User: This patch of a ferroxidase from Apocrita poses a mixed problem. Oily valines, prolines and an exposed tryptophan sit right beside lysines and an arginine, with polar backbone in between. A binder has to cover the grease without stranding the charges. Here are the two chains, the second being a 63-residue minibinder.
Target: MNLASNSVSADYRGVAEYRYKIHELTAATARAGTDSADLGASFYYRNIRLINFDKVSTETLESLSEKFDEIIEETTHLQEADVSYGDGVLTIKFGHDYGTYVINRQIPNQQIWLSSPTSGPKRYDFINGSWIYKHDGRALHELLNEEISNIVKSSVSFDECSYSIKAK
Starting binder: SLENMSVEEILAEIKEQVSGMKTYSKEKRKEILEVLKNWIEKNEKFSEEDKEYLEKEVEELKK

Backbone model:
Amino acid sequence: MNLASNSVSADYRGVAEYRYKIHELTAATARAGTDSADLGASFYYRNIRLINFDKVSTETLESLSEKFDEIIEETTHLQEADVSYGDGVLTIKFGHDYGTYVINRQIPNQQIWLSSPTSGPKRYDFINGSWIYKHDGRALHELLNEEISNIVKSSVSFDECSYSIKAK
Amino acid sequence: SLENMSVEEILAEIKEQVSGMKTYSKEKRKEILEVLKNWIEKNEKFSEEDKEYLEKEVEELKK
Repeated sequence: MNLASNSVSADYRGVAEYRYKIHELTAATARAGTDSADLGASFYYRNIRLINFDKVSTETLESLSEKFDEIIEETTHLQEADVSYGDGVLTIKFGHDYGTYVINRQIPNQQIWLSSPTSGPKRYDFINGSWIYKHDGRALHELLNEEISNIVKSSVSFDECSYSIKAK
Repeated sequence: SLENMSVEEILAEIKEQVSGMKTYSKEKRKEILEVLKNWIEKNEKFSEEDKEYLEKEVEELKK
């Protein structure tokens, strides 16, 4: 038995049905007027983003957790560093000299939020397959490449993590 | 970007993060707030008066 066909059917049908309804409403609303099309598309777009958000945000945090574990394990001057992940919150403690990063899901906003000891608070939206900070257009994984490389004192890359702007 | 935000805008962002953590434990909220307090403390772009103000507001949010 193909696990993909069995395991996807309920969730996939829900997402596919919402996408179809958005196309239907957008076409019908365009015939009725521009204001109604904007409202209808916005409603269905938010619902589809909520379903997708749970999947993509979970996969993002899981792959980041794995990468941070790998980085810390391979970095000799970070012996006391620790990675903790659970309930949508990823915490990376680098110790007194480098601080603590917290990366968490914010479900009501459909965002990933970053608390960085280096660059402060940032909120990331899922746009075209990656997590983008709207104020500067930079991706979460690009910021992490820069800031974590400085802490590790060598070049590290999050580009292979799930939903990095450069992921395949 | 945060570099161009006023002190009041930065505080509003911090309060928004804390509000979004209502369903998380008080310990996790305090952890995030401590990260942000340390960021304020180390940030040379803030005046000492702005640091004192922001840090006082962060400590109130921990309660």
How does the starting design meet that surface?

Expert: With two helices and the loop joining them. On helix 1, the binder's E13 forms a salt bridge with the target's R123, while E16 and Q17 lie against the target's W113. On helix 2, K28 and E31 reach the target's T91 and K93, and I32, V35, L36 and W39 cover its oily stretch from V102 to P121. Everything we discuss, structures and outcomes alike, is computed; no assay stands behind it.

User: Step 1 is E16F+Q17R, both on helix 1. In the parent, E16 packs against the target's W113. Q17 does too, and its side chain also hydrogen-bonds to S115 and the backbone of L114. What happens?

Expert: The double mutant is more likely to bind, by the model, and becomes the parent. F16 now covers both W113 and R123 of the target. R17 keeps Q17's contacts and adds packing on P121 and a hydrogen bond to the backbone of K122. A plausible reason is that an aromatic ring suits a tryptophan better than a carboxylate does, though the step can't divide the credit between the two mutations.

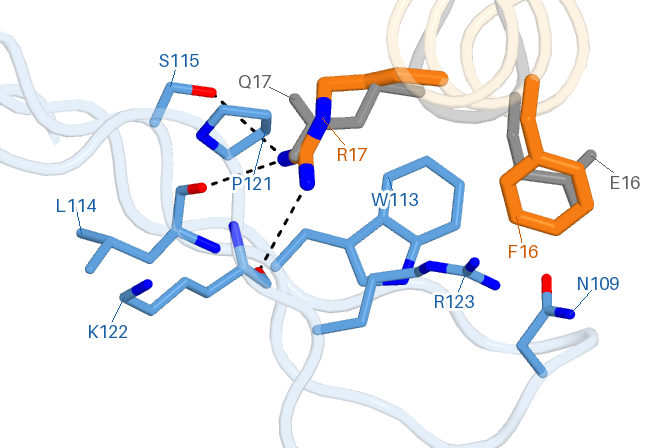
E16F and Q17R beside the target's W113, S115, P121 and R123, with the old side chains in gray, the new ones in orange and the target's residues in blue. The close-ups each come from a single predicted structure, whose polar contacts are dashed; the text counts only contacts that most of the models share.

User: Step 2 takes that parent and makes R17Q+V35Q. R17 has the contacts you just listed. V35, on helix 2, packs on the target's T100, S115 and P117. Does the interface tolerate two glutamines?

Expert: It is strongly disfavored by the calculation, so the parent stays. Q17 still touches W113 and P121 and bonds to the backbone of K122, but loses S115 and the backbone of L114. Q35 keeps only T100, now with a hydrogen bond to its backbone, and gives up S115 and P117. Probably a polar side chain is a poor replacement for valine against this greasy part of the target, but R17Q may share the blame.

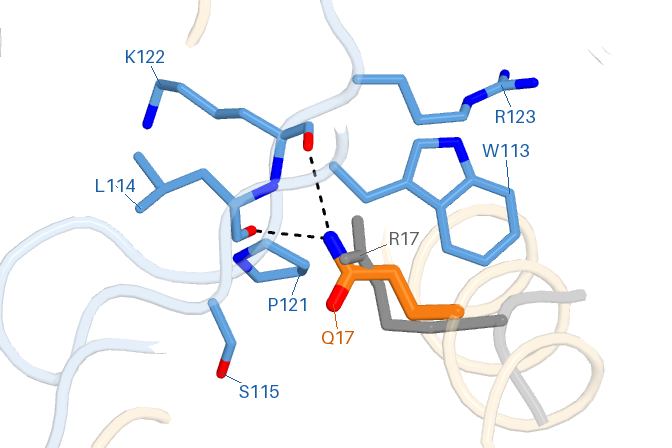
R17Q near the target's W113, L114, S115, K122 and R123.

User: Step 3 is G20L+I32R. G20, late in helix 1, uses its own backbone to hydrogen-bond with the target's Q106, and I32, on helix 2, packs on the target's V102. What do a bulkier residue and a charged one do?

Expert: Together they bring a large predicted loss, and the parent is kept. The model no longer settles on a way to dock this variant, so there are no new contacts to read. Leucine may be too large where glycine sat close to the target, and arginine puts a charge where isoleucine met a valine. Either could be enough; the step doesn't say which.

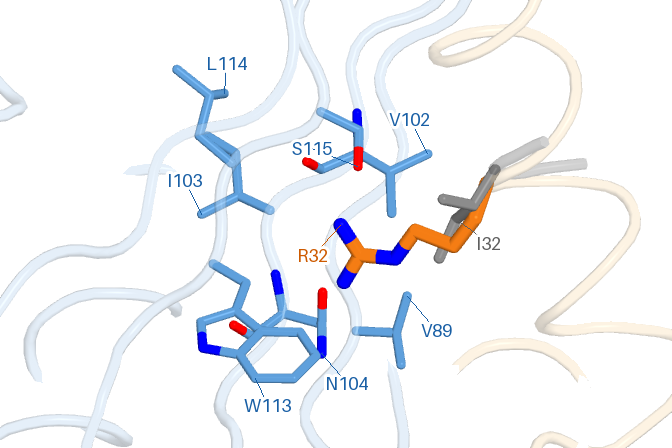
I32R laid onto the earlier design's pose, near the target's V89, V102 and W113.

User: Step 4 is E13S+F16H, on helix 1. E13 packs on the target's P121 and pairs with R123; F16 covers W113 and R123. Can smaller, polar groups do those jobs?

Expert: Not according to the model: the variant is much less likely to bind, and the parent holds. S13 meets R123 only through a hydrogen bond from its own backbone, so the salt bridge is gone. H16 packs on R123 and hydrogen-bonds to it, but no longer touches W113. The loss fits a missing charge pair and a bare tryptophan, in proportions we can't separate.

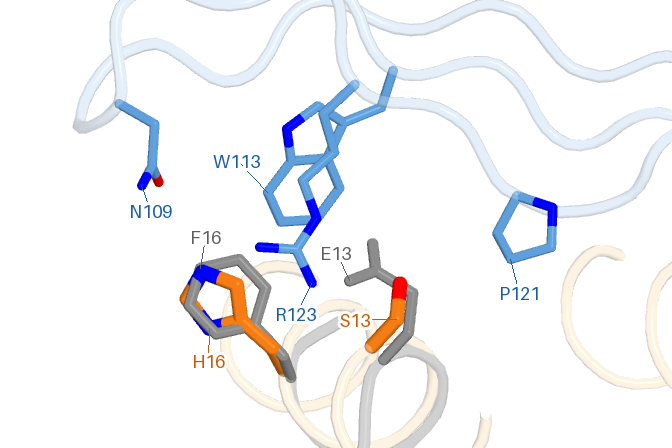
E13S and F16H near the target's W113, P121 and R123.

User: Step 5 is E13K+G20V. The parent still has E13 paired with the target's R123 and G20's backbone bonded to Q106. What does the reversed charge do, alongside a branched residue at 20?

Expert: Predicted affinity is far lower, and the parent is unchanged. Again no dependable placement comes out, so the contacts are unknown. Lysine at 13 would set positive against positive at R123, which is an obvious suspect, while valine adds bulk at the glycine position. The two remain entangled.

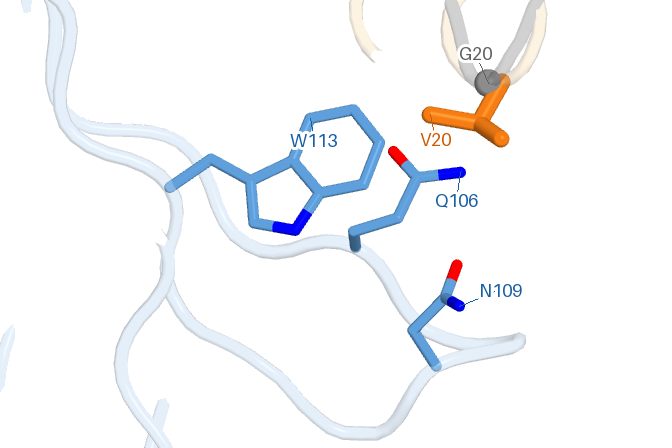
G20V laid onto the earlier design's pose, near the target's Q106, N109 and W113.

User: Step 6 is E13I+R17K. E13 has the same P121 and R123 contacts, and R17 packs on the target's W113 and P121 while bonding to S115 and the backbones of L114 and K122. Is an oily residue at 13 acceptable, and does lysine stand in for arginine?

Expert: The pair is heavily disfavored by the calculation, and the parent carries on. The docked arrangement is lost here too. Isoleucine can't form a salt bridge with R123, and lysine, though it keeps the positive charge, has fewer hydrogen-bonding groups than arginine. Those are inferences, since no contacts survive to check them against.

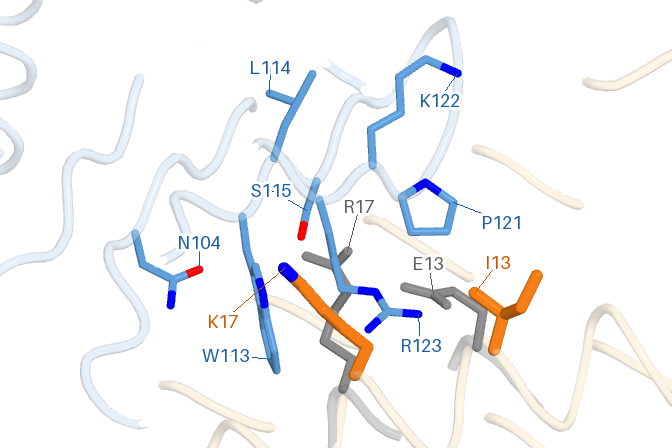
E13I and R17K laid onto the earlier design's pose, near the target's W113, S115, P121 and R123.

User: Step 7 is Y24L+V58I. Y24, in the loop between the helices, packs on the target's V89 and hydrogen-bonds to the backbone of R105. V58, on helix 3, has no steady contact with the target. Does losing the tyrosine matter?

Expert: The modelled interface improves, and this variant becomes the parent. Oddly, L24 only grazes V89 and the bond to R105 is gone, while I58 stays clear of the target. The contacts don't explain the gain.

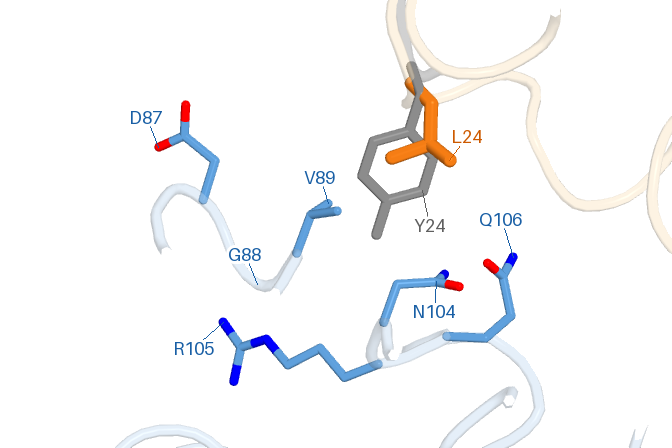
Y24L near the target's V89, N104 and R105.

User: Step 8 is V35I+L36F, neighbors on helix 2. V35 packs on the target's T100, S115 and P117; L36 packs on S115, G120 and P121. Is there room for more bulk?

Expert: There seems to be: a predicted gain, and a new parent. I35 keeps all of V35's contacts and adds V102 and S116. F36 holds S115 and P121 but lets go of G120. Nearby, R17 trades P121 and the K122 backbone for packing on R123. The larger oily surface at 35 is a likely contributor, though F36 arrived with it.

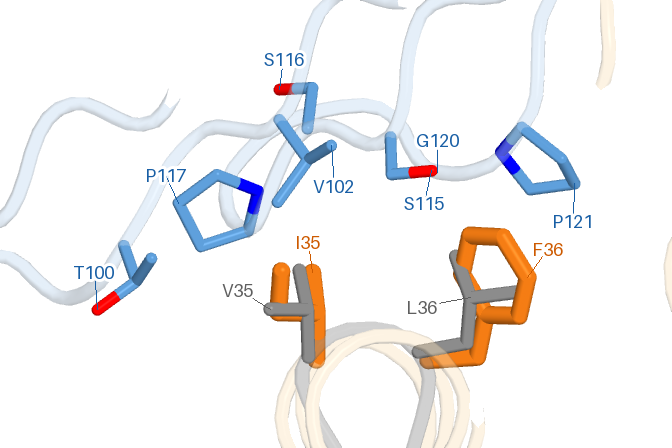
V35I and L36F near the target's T100, V102, S115, P117 and P121.

User: Step 9 is F16E+F36L, which puts the starting residues back at both positions. In the parent, F16 lies on the target's W113 and R123, and F36 on S115 and P121. How does it fare?

Expert: It is less likely to bind, by the model, so the parent remains. E16 gains a salt bridge with R123 but leaves W113, and L36 actually recovers G120 while keeping S115 and P121. R17 also loses its bond to S115. Losing the aromatic contact with W113 may cost more than the new charge pair returns, but the F36L share is unknown.

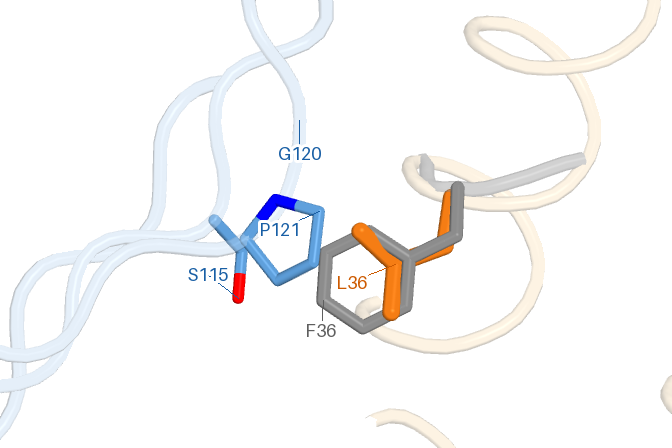
F36L near the target's S115, G120 and P121.

User: Step 10 is V18A+L24Y. V18, on helix 1, has no steady target contact, and L24 only brushes the target's V89. Does bringing tyrosine back help?

Expert: The prediction hardly moves, and the parent is kept. Y24 packs properly on V89 and hydrogen-bonds to N104, while A18 still touches nothing on the target. Those extra contacts bring no visible benefit, unless V18A is hiding one.

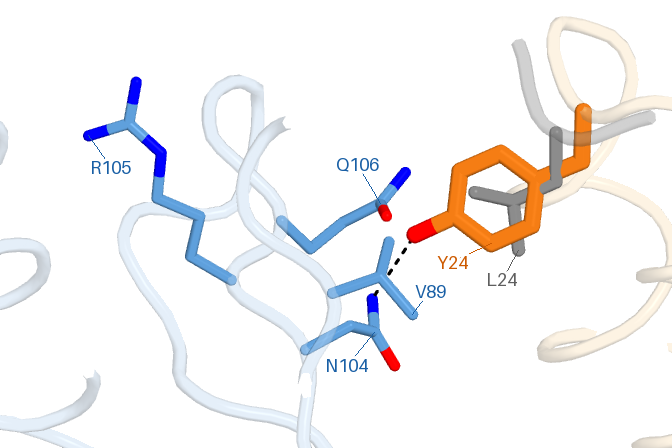
L24Y near the target's V89, N104 and R105.

User: Step 11 pairs L24Y with K28L. K28, at the start of helix 2, packs on the target's V89 and hydrogen-bonds to T91. Would leucine do better against that valine?

Expert: The two designs come out about level, so the parent stands. L28 packs on V89 and V102 but gives up the bond to T91; Y24 regains V89 and the backbone of R105. A swap of polar contact for oily contact that roughly balances would fit.

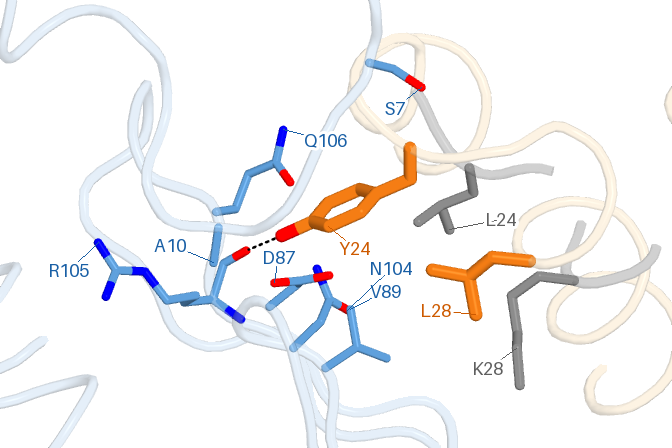
L24Y and K28L near the target's V89, N104 and R105.

User: Step 12 is L24Y+I40V. L24 is as before, and I40, on helix 2, has no steady contact with the target. Any difference this time?

Expert: None worth acting on; predicted affinity is essentially unchanged, and the parent stays. Y24 packs on V89 and bonds to N104 again, V40 remains away from the target, and K28 loses its packing on V89. With three different partners, tyrosine at 24 has made no clear difference.

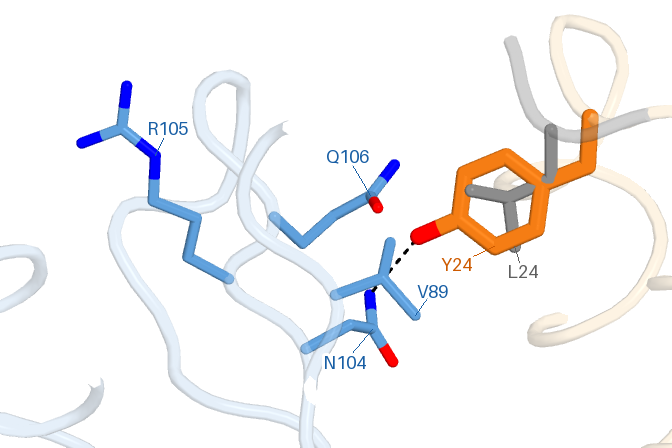
L24Y near the target's V89, N104, R105 and Q106.

User: Step 13 is F16L+K42E. F16 packs on the target's W113 and R123, and K42, on helix 2, makes only slight contact with D97. Is any oily residue good enough at 16?

Expert: This one is a predicted loss, and the parent is retained. L16 still packs on R123 but no longer on W113, and E42 has no steady contact. Leucine is oily but lacks an aromatic ring, which may be what W113 favors. K42E could add to the loss, since it puts a negative charge in the neighborhood of D97.

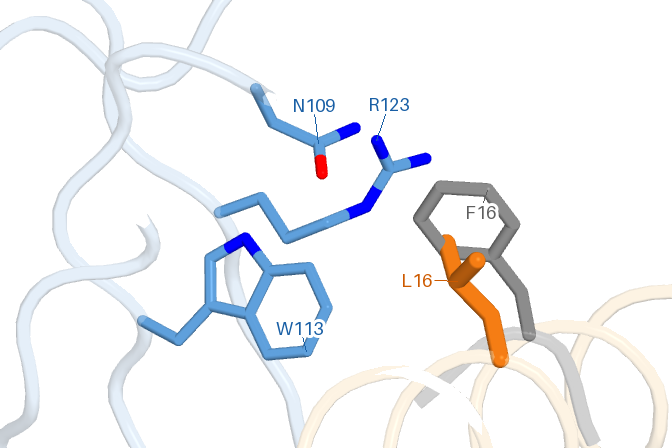
F16L near the target's N109, W113 and R123.

User: Step 14 is R17A+I32F. R17 packs on the target's W113 and R123 and bonds to S115 and the backbone of L114; I32 packs on V102. What if one side chain is cut short and the other enlarged?

Expert: The modelled interface deteriorates badly, and the parent survives. No trustworthy pose emerges, so no contacts can be compared. Alanine can't make arginine's side-chain hydrogen bonds, and phenylalanine may be too big at 32, but neither is tested alone.

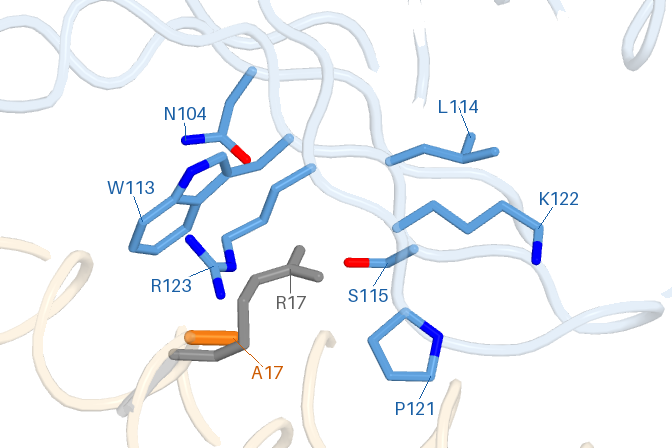
R17A laid onto the earlier design's pose, near the target's W113, L114, S115 and R123.

User: Step 15 is L2M+F36W. L2, in the opening loop, packs on the target's G120 and P121, and F36 on S115 and P121. Does a still larger ring help?

Expert: It neither helps nor hurts noticeably, by the model, and the parent is kept. W36 holds S115 and P121 and adds a hydrogen bond to S115, while M2 loses steady contact with the target. One change may offset the other, or neither may matter much.

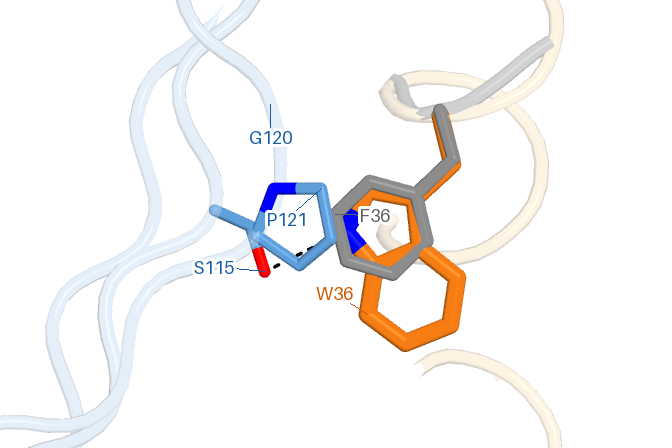
F36W near the target's S115, G120 and P121.

User: Step 16 is F16D+R17Q. The parent has F16 on the target's W113 and R123, and R17 on the same two residues, with its bonds to S115 and the L114 backbone. Can a short acid facing R123 pay its way?

Expert: The calculation disfavors it, and the parent stays. D16 does form a salt bridge with R123, but leaves W113. Q17 keeps W113 alone, without either hydrogen bond, and E13 loses P121. The new charge pair apparently doesn't make up for the contacts lost around it.

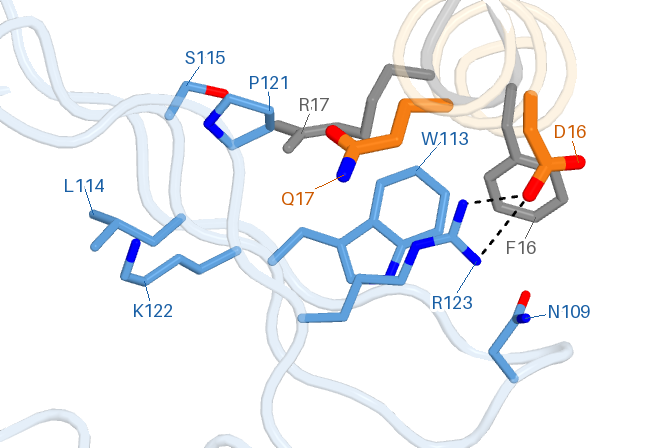
F16D and R17Q near the target's W113, L114, S115 and R123.

User: Step 17 is E13T+R17F. E13 packs on the target's P121 and pairs with R123; R17 has the contacts we just went over. Would a ring at 17 work as one does at 16?

Expert: Predicted affinity is lower, so the parent holds. F17 packs widely, on W113, P121, K122 and R123, but can't replace arginine's hydrogen bonds to S115 and L114. T13 keeps P121 and loses the salt bridge. Broad packing alone seems not to compensate for those polar losses.

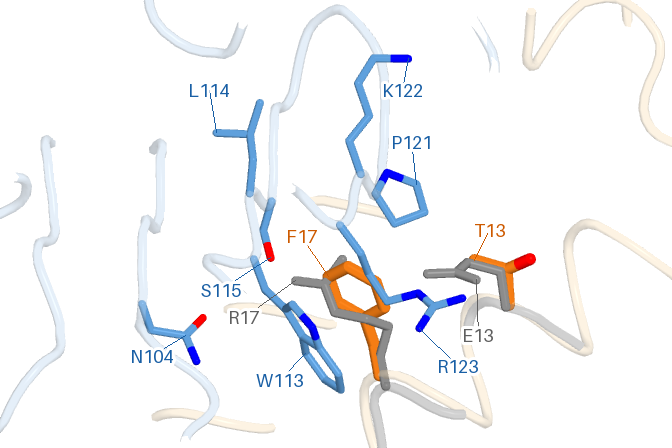
E13T and R17F near the target's W113, S115, P121, K122 and R123.

User: So which design stands at the end?

Expert: The parent from step 8, which carries E16F+Q17R+Y24L+V35I+L36F+V58I relative to the start. The model rates it far more likely to bind than the starting design.
Final binder: SLENMSVEEILAEIKFRVSGMKTLSKEKRKEILEIFKNWIEKNEKFSEEDKEYLEKEIEELKK

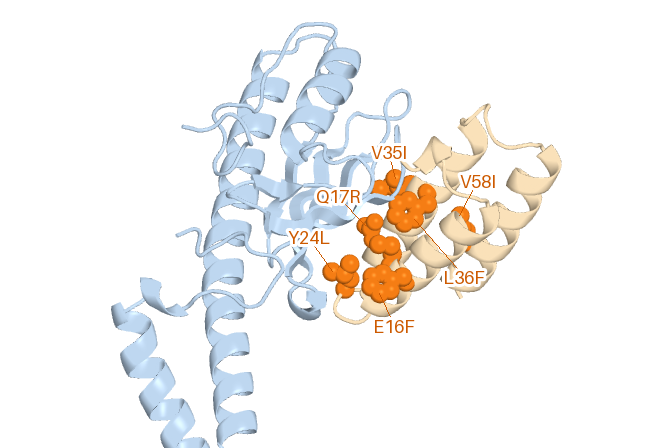
The whole final complex, with the target in pale blue, the binder in pale orange and the side chains that differ from the start as orange spheres.

User: What, then, does this target want from a binder?

Expert: On helix 1, the predictions favor phenylalanine at 16, against the target's W113 and R123. Glutamate, aspartate, histidine and leucine all appear in weaker designs, and the acids' salt bridges with R123 don't rescue them. Arginine is favored at 17, where it combines packing on W113 with hydrogen bonds to S115 and the L114 backbone; glutamine, lysine, alanine and phenylalanine all sit in losing pairs. Keep an acid at 13 for R123, as serine, threonine, isoleucine and lysine all come with losses, and keep glycine at 20, where leucine and valine coincide with a lost pose.

On helix 2, position 35 wants an oily side chain, with isoleucine favored and glutamine best avoided. Isoleucine at 32 is the safe choice over V102, since arginine and phenylalanine both accompany collapse. Position 36 suits a large aromatic, phenylalanine or perhaps tryptophan. Positions 24 and 28 look more forgiving: tyrosine or leucine at 24, and lysine or leucine at 28, score much alike.

Every step changed two residues, so these are patterns rather than isolated effects. The broad lesson is to cover the grease with oily and aromatic groups, answer R123 with an acid at 13, and not trade the contact with W113 for one more charge.